Designing a minibinder for a Streptomyces anti-sigma factor antagonist

The surface that the binder covers is a largely helical face of the target, an anti-sigma factor antagonist from Streptomyces. All structures and binding effects described here are computed, and none has been measured.

Target sequence: MTSLFHLCTACPHTHVSRDVRDGLTVVRIRGEVDIATAPEIQARLDEATRPTVPRVLIDLTDVDFMDCSGLRLLVRAERRVRERSGELRLLFHQPAIHKLLRAGGLAARFRTAAPPLERSP

Starting binder, 70 residues: MEEYLDYLDREMRAHIAAGNVREAKKLHKDMIRATEENPDNPIVEYRWDRFSQMYFRFIERNGLDADDDQ

Predicted complex (target, then binder):
Amino acid sequence: MTSLFHLCTACPHTHVSRDVRDGLTVVRIRGEVDIATAPEIQARLDEATRPTVPRVLIDLTDVDFMDCSGLRLLVRAERRVRERSGELRLLFHQPAIHKLLRAGGLAARFRTAAPPLERSP
Amino acid sequence: MEEYLDYLDREMRAHIAAGNVREAKKLHKDMIRATEENPDNPIVEYRWDRFSQMYFRFIERNGLDADDDQ
């Protein structure tokens, strides 16, 4: 498309972008994740998880606020990826997001991307 | 399904009133399972959003320690 300035005009606080590198689809979310922004975010996550065997990274490092609407979106994306035998990872640093996942009972549900290569004990 | 969602909502309200954080968390996981068993059902998604908002407001009042016990 012609300009990054047109990435999101309906939600000036929240921007969702998708980038594909080496078969990895990176969905970057900026701003607030709540009931008002969830529909656009869901649409972008649905697009990212549509391929067969999707490999998706959801980048939440620029998210300023996330509530239970965010949990539903993440669960939906993870389900869609699992159904297609793909892989989904989350990237975030905010303690508030970690607490949200743990309080929701979902801490073990998601793999994190940072650090992505430290898998071995 | 509507009866099960009504049951979950009623139980969550009871756990919140009693201050039972651990039981509320278990019930929240049951609601997540219901959404997974009924994918793309807008009624279930709406009920989940309302239910989960109620749960997380309760958890925030109690310091978000449901999964960091001991």
């Amino acid at each position: 498309m012609t300009s990054l300035f047109h990435l999101c005009t309906a939600c000036p606080h929240t921007h969702v972008s998708r980038d594909v590198r080496d078969g990895l689809t990176v969905v970057r979310i900026r701003g607030e994740v709540d009931i008002a922004t969830a529909p656009e975010i869901q649409a972008r996550l649905d697009e990212a998880t549509r391929p067969t065997v999707p490999r998706v990274l959801i980048d939440l490092t620029d998210v300023d606020f996330m509530d239970c609407s965010g949990l539903r979106l993440l669960v939906r994306a993870e389900r869609r990826v699992r159904e297609r035998s793909g892989e989904l990872r989350l990237l975030f640093h905010q303690p508030a997001i970690h607490k949200l996942l743990r309080a929701g009972g979902l801490a073990a549900r998601f793999r994190t991307a940072a650090p992505p290569l430290e898998r071995s004990p | 399904m509507e009866e099960y969602l009504d049951y979950l909502d009623r139980e969550m309200r009871a756990h919140i009133a009693a201050g039972n954080v651990r039981e509320a968390k278990k019930l929240h996981k049951d609601m997540i399972r219901a959404t997974e068993e009924n994918p793309d059902n807008p009624i279930v998604e709406y009920r989940w959003d309302r239910f989960s908002q109620m749960y997380f407001r309760f958890i925030e009042r109690n310091g978000l320690d449901a999964d960091d016990d001991q």

The starting binder cannot be placed on the target with confidence. Each variant is made from the running best and compared with it.

Variant 1. Under E36->R and E45->Q, the predicted interface becomes neither stronger nor weaker. In helix 2, R36 forms salt bridges with target D59 and D62, hydrogen-bonds to T61 and lies against L91. In helix 3, Q45 rests on target R89. These contacts bring no evident advantage, and neither change is kept.

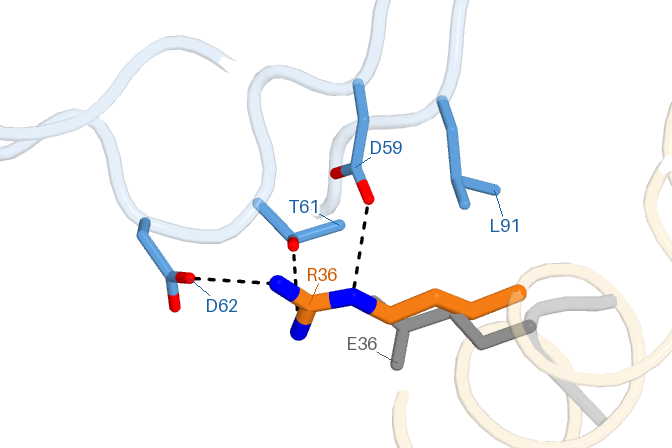
E36->R near target D59, T61, D62 and L91, with the old binder laid onto the new pose, the old side chain gray, the new one orange and target residues blue. Each close-up shows one of several predicted models, with close polar atoms joined by dashes; some don't hold up in repeat predictions, and the text doesn't count them.

Variant 2. According to the prediction, the F56->W variant binds worse than the running best. It enlarges an aromatic side chain in helix 3, but neither design has a reliable pose, so contacts cannot explain the loss. F56 stays.

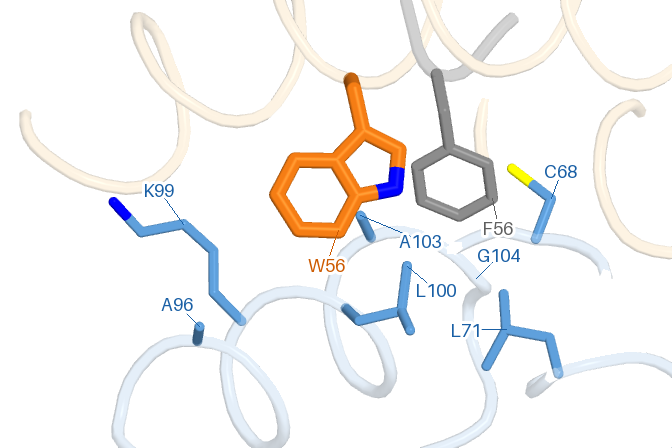
F56->W with target C68, L71, A96, K99, L100, A103 and G104.

Variant 3. Benchmarked against the running best, the variant with L64->F and D68->G ranks about equally for predicted binding. Both changes fall in a binder loop, adding a ring and removing a charge. The binder's placement remains uncertain, and both are dropped.

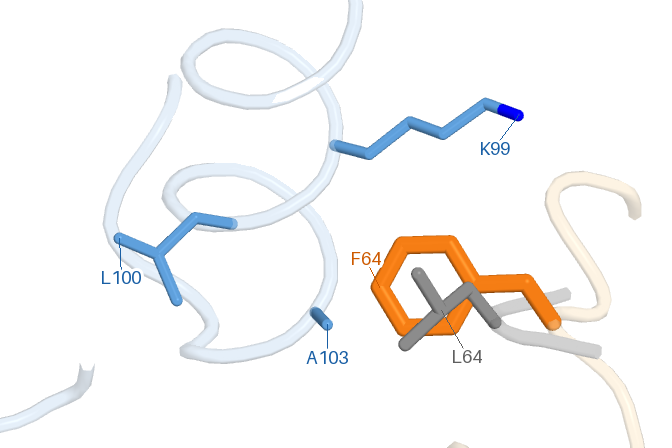
L64->F with target K99, L100 and A103.

Variant 4. The D40->L change decreases the binder's predicted affinity. A loop carboxylate becomes hydrophobic, but with no trustworthy pose before or after, the cause is unclear. D40 stays.

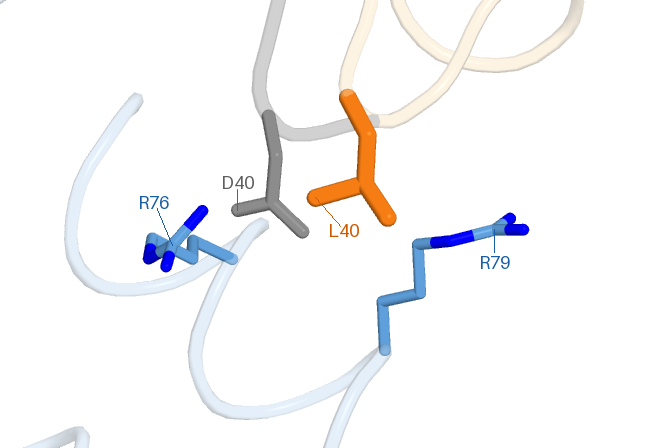
D40->L with target R76 and R79.

Variant 5. Carrying W48->F and D67->V, the binder is expected to attach more firmly. It now has a defined pose, with F48 in helix 3 lying against target R72, while V67 in the loop makes no lasting contact. The smaller ring may fit better along the arginine, though neither change is tested alone. This becomes the running best.

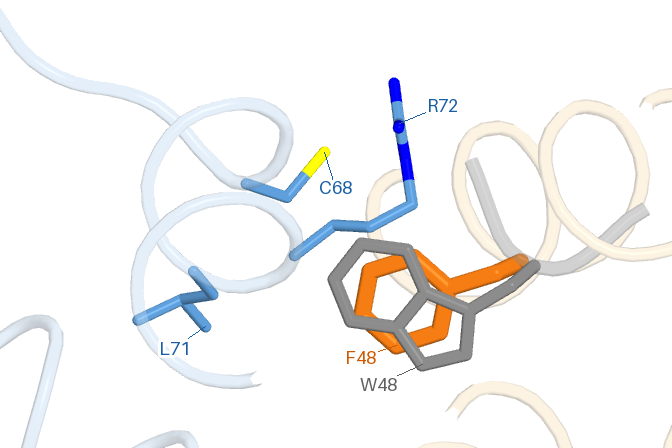
W48->F with target C68, L71 and R72.

Variant 6. Under E45->Q, the modelled interface stays about as strong. The neutral amide still rests on target R72 but gives up the glutamate's salt bridge to it. Binder P39 gains a backbone hydrogen bond to target R76, which may offset the loss. The change is not kept.

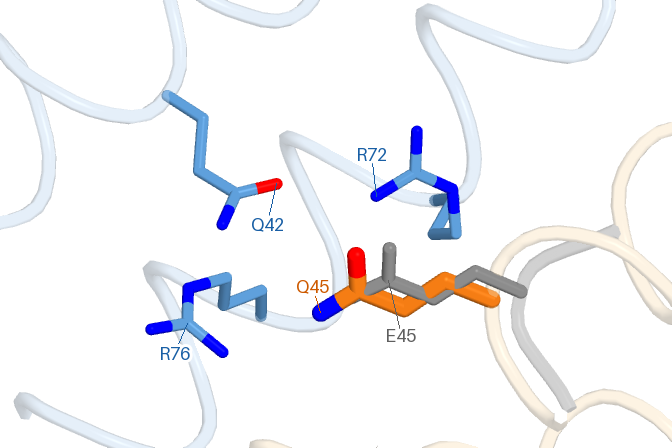
E45->Q with target Q42, R72 and R76.

Variant 7. The variant with E36->Y and D49->E is predicted to bind worse than the running best. Binder E36 lies against target V75 and R79 and pairs with R82 and R109, despite the like charge of E78 nearby. In helix 3, D49 pairs with target R72. After the changes, the pose is no longer reliable. Tyrosine cannot form salt bridges and the longer glutamate may misplace its charge, so either could be responsible. Both are dropped.

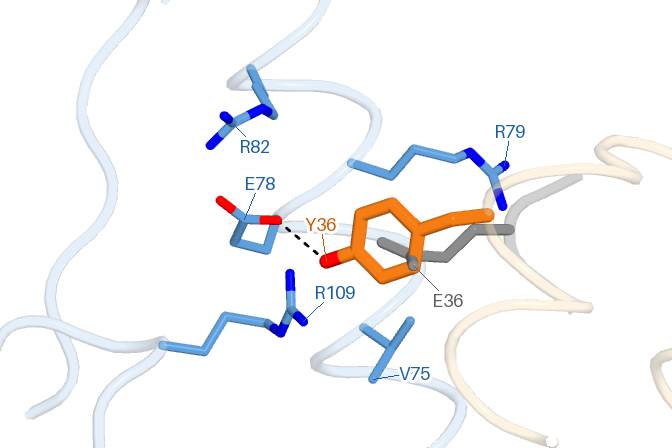
E36->Y with target V75, E78, R79, R82 and R109.

Variant 8. Against the running best, the variant with Y55->R and F56->Y ranks lower for predicted binding. In helix 3, Y55 touches target A103 and hydrogen-bonds to its backbone, while F56 sits among target C68, L71, L100, A103 and G104. The variant cannot be confidently placed. A charge and a hydroxyl may be unwelcome on this largely nonpolar patch, and neither is kept.

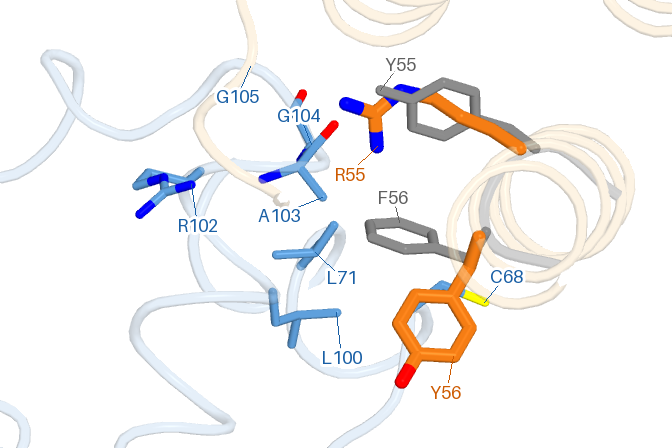
F56->Y and Y55->R, laid onto the earlier design's pose, with target C68, L71, L100, R102, A103, G104 and G105.

Variant 9. Together, F56->V and I59->V increase the binder's computed affinity. V56 keeps target C68, L100 and A103 but leaves L71 and G104. V59 settles against A103, which isoleucine only grazes. Binder F48 now reaches target L71, D49 reaches S69 and L64 reaches R102, while K29 loses G105. Smaller side chains may let helix 3 seat more closely, although the credit cannot be divided. This becomes the running best.

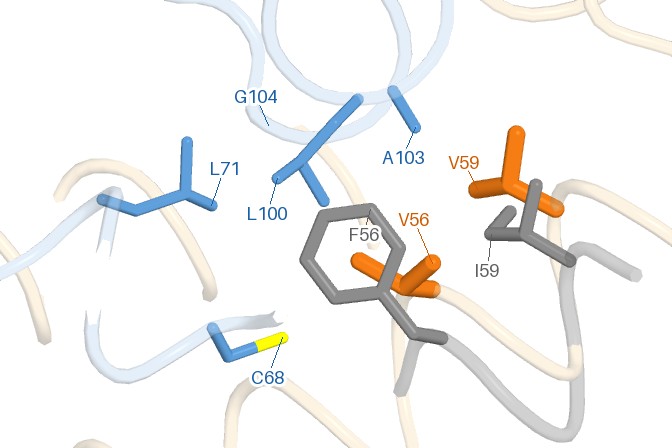
F56->V and I59->V with target C68, L71, L100, A103 and G104.

Variant 10. With D49->S and L64->Y, the binder is expected to attach less firmly. S49 loses the salt bridge to target R72 and only brushes C68 and S69. Y64 covers target K99, R102 and A103, as leucine does. Binder E36 also moves away from target E78 and R79. The lost charge pair is a plausible cause, but it is not isolated here. Both changes are dropped.

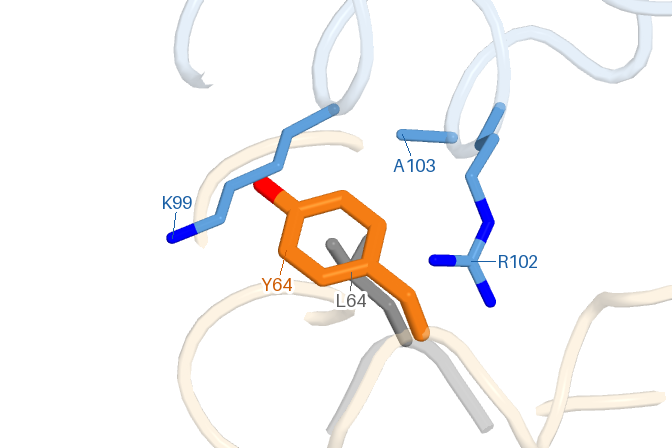
L64->Y with target K99, R102 and A103.

Variant 11. Under E45->Q, the predicted interface becomes far stronger. As in variant 6, glutamine stays against target R72 without the salt bridge, and binder P39 gains a backbone hydrogen bond to target R76. These contacts do not explain why the outcome differs. The binder now carries V56 and V59, so the benefit appears to depend on that background. This becomes the running best.

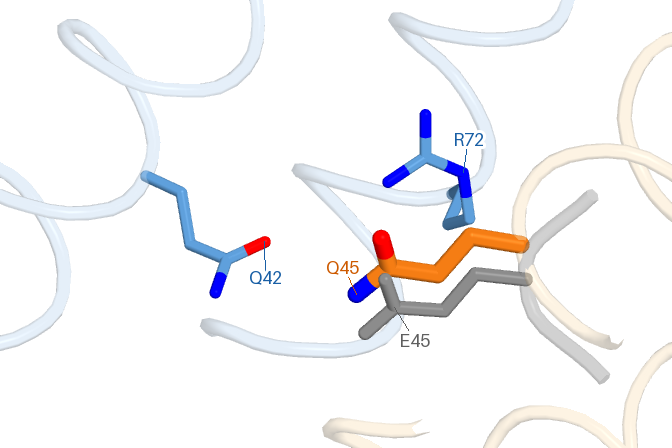
E45->Q with target Q42 and R72.

Variant 12. According to the prediction, the Q45->D variant binds worse than the running best. Aspartate touches target R72 and restores a salt bridge to it. Binder D49 already pairs with that arginine, so another acid may add too little to repay the cost of shedding its water. Q45 stays.

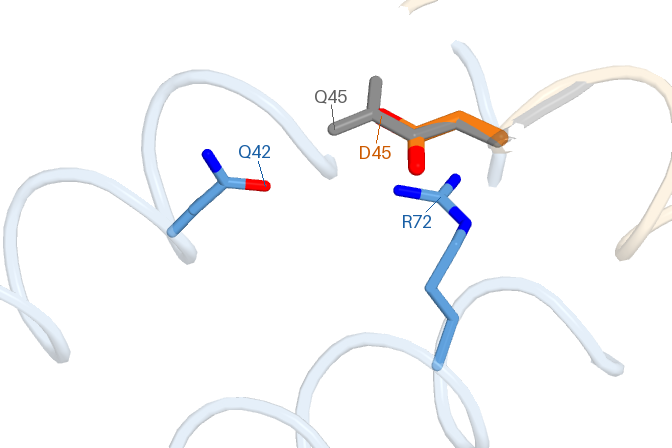
Q45->D with target Q42 and R72.

Variant 13. Benchmarked against the running best, the Y55->F variant ranks about equally for predicted binding. Without the hydroxyl, the hydrogen bond to the backbone of target A103 disappears, and the ring only skims A103 and G104. Binder Q45 gains a hydrogen bond to target Q42, which may compensate. The hydroxyl seems dispensable, but Y55 stays.

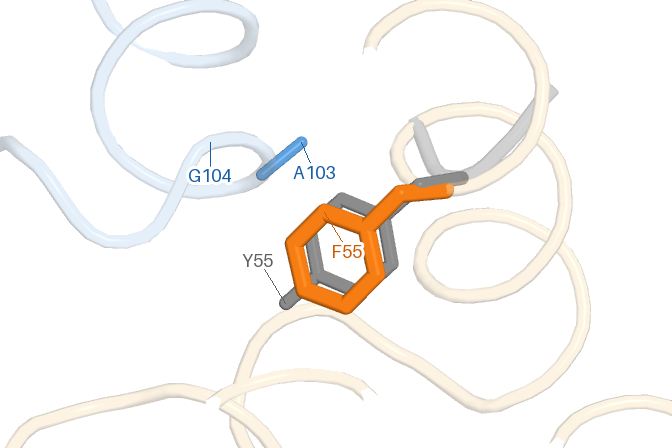
Y55->F with target A103 and G104.

Variant 14. The D49->L change lowers the binder's modelled affinity. Leucine lies against target I35 and C68, replacing aspartate's contact with S69 and its salt bridge to R72. Serine and glutamate here also appear in variants predicted to be weaker, which suggests that this position suits a short, negatively charged side chain. D49 stays.

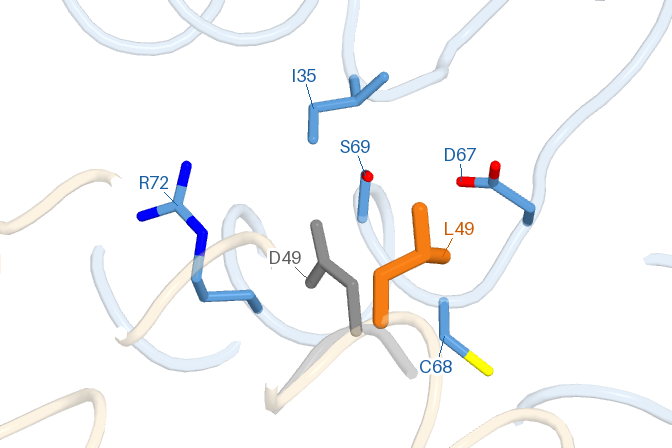
D49->L with target I35, D67, C68, S69 and R72.

Variant 15. Carrying T35->F and Q53->T, the binder is predicted to attach more firmly. In helix 2, threonine hardly reaches target V75, whereas F35 spreads across R72, V75 and R76. An aromatic ring suits both the valine and the long arginine side chains. In helix 3, T53 retains only a light touch on target C68, and binder I32 loses target V75. The ring is the likelier contributor, though it is not tested alone. This becomes the running best.

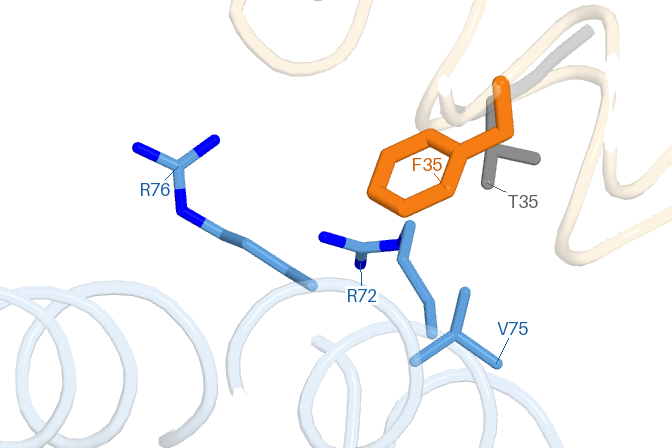
T35->F with target R72, V75 and R76.

Variant 16. Under I32->D and F48->L, the computed interface becomes far weaker. In the running best, I32 in helix 2 rests on target L106, and F48 on target L71 and R72. The variant has no dependable pose. Placing a charge against a leucine and removing a well-seated ring could each be costly. Neither change is kept.

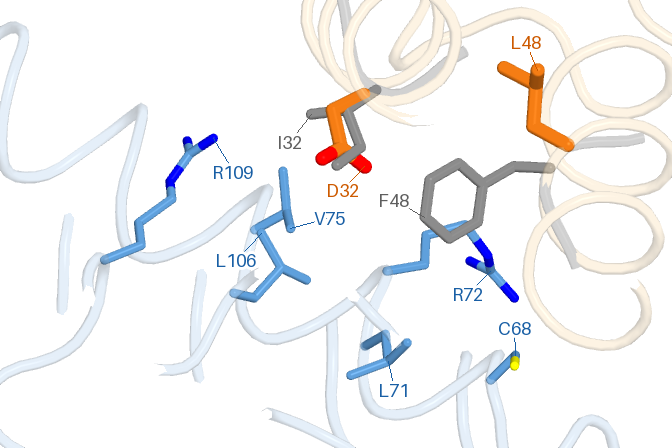
F48->L and I32->D, laid onto the earlier design's pose, with target C68, L71, R72, V75, L106 and R109.

The overall best is variant 15, which carries T35->F, E45->Q, W48->F, Q53->T, F56->V, I59->V and D67->V. It is predicted to bind far better than the starting design, and its interface is modelled with confidence.

Final binder: MEEYLDYLDREMRAHIAAGNVREAKKLHKDMIRAFEENPDNPIVQYRFDRFSTMYVRFVERNGLDAVDDQ

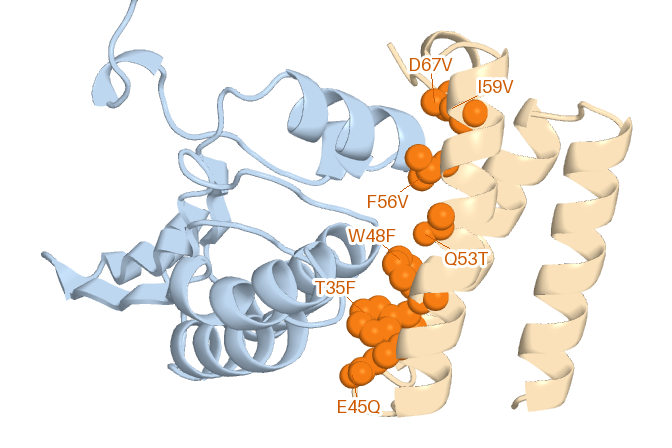
The whole final complex, with the target pale blue, the binder pale orange and the side chains that differ from the start as orange spheres.

The predictions favor a binder that covers the target's nonpolar patches and meets its arginines with well-placed rings and acids. Binder F35 and F48 supply aromatic surfaces over target L71, R72, V75 and R76, and I32 supplies a hydrophobic side chain for L106. Near target C68 and A103, the small, nonpolar pair V56 and V59 is preferred, while position 55 accepts tyrosine or phenylalanine.

Among the polar positions, the predictions favor aspartate at binder position 49 for target R72, with neutral glutamine at 45 once the valines are in place. The final model also pairs binder E36 with target R82 and R109, D40 with R76, and D65 and D68 with R102, though these pairs are not individually shown to matter.

The predictions argue against an acid at binder position 45 in the final background, leucine at 40 or 49, and tryptophan at 56. On the evidence of paired changes only, they also discourage tyrosine at 36, arginine at 55 with tyrosine at 56, and above all aspartate at 32 with leucine at 48.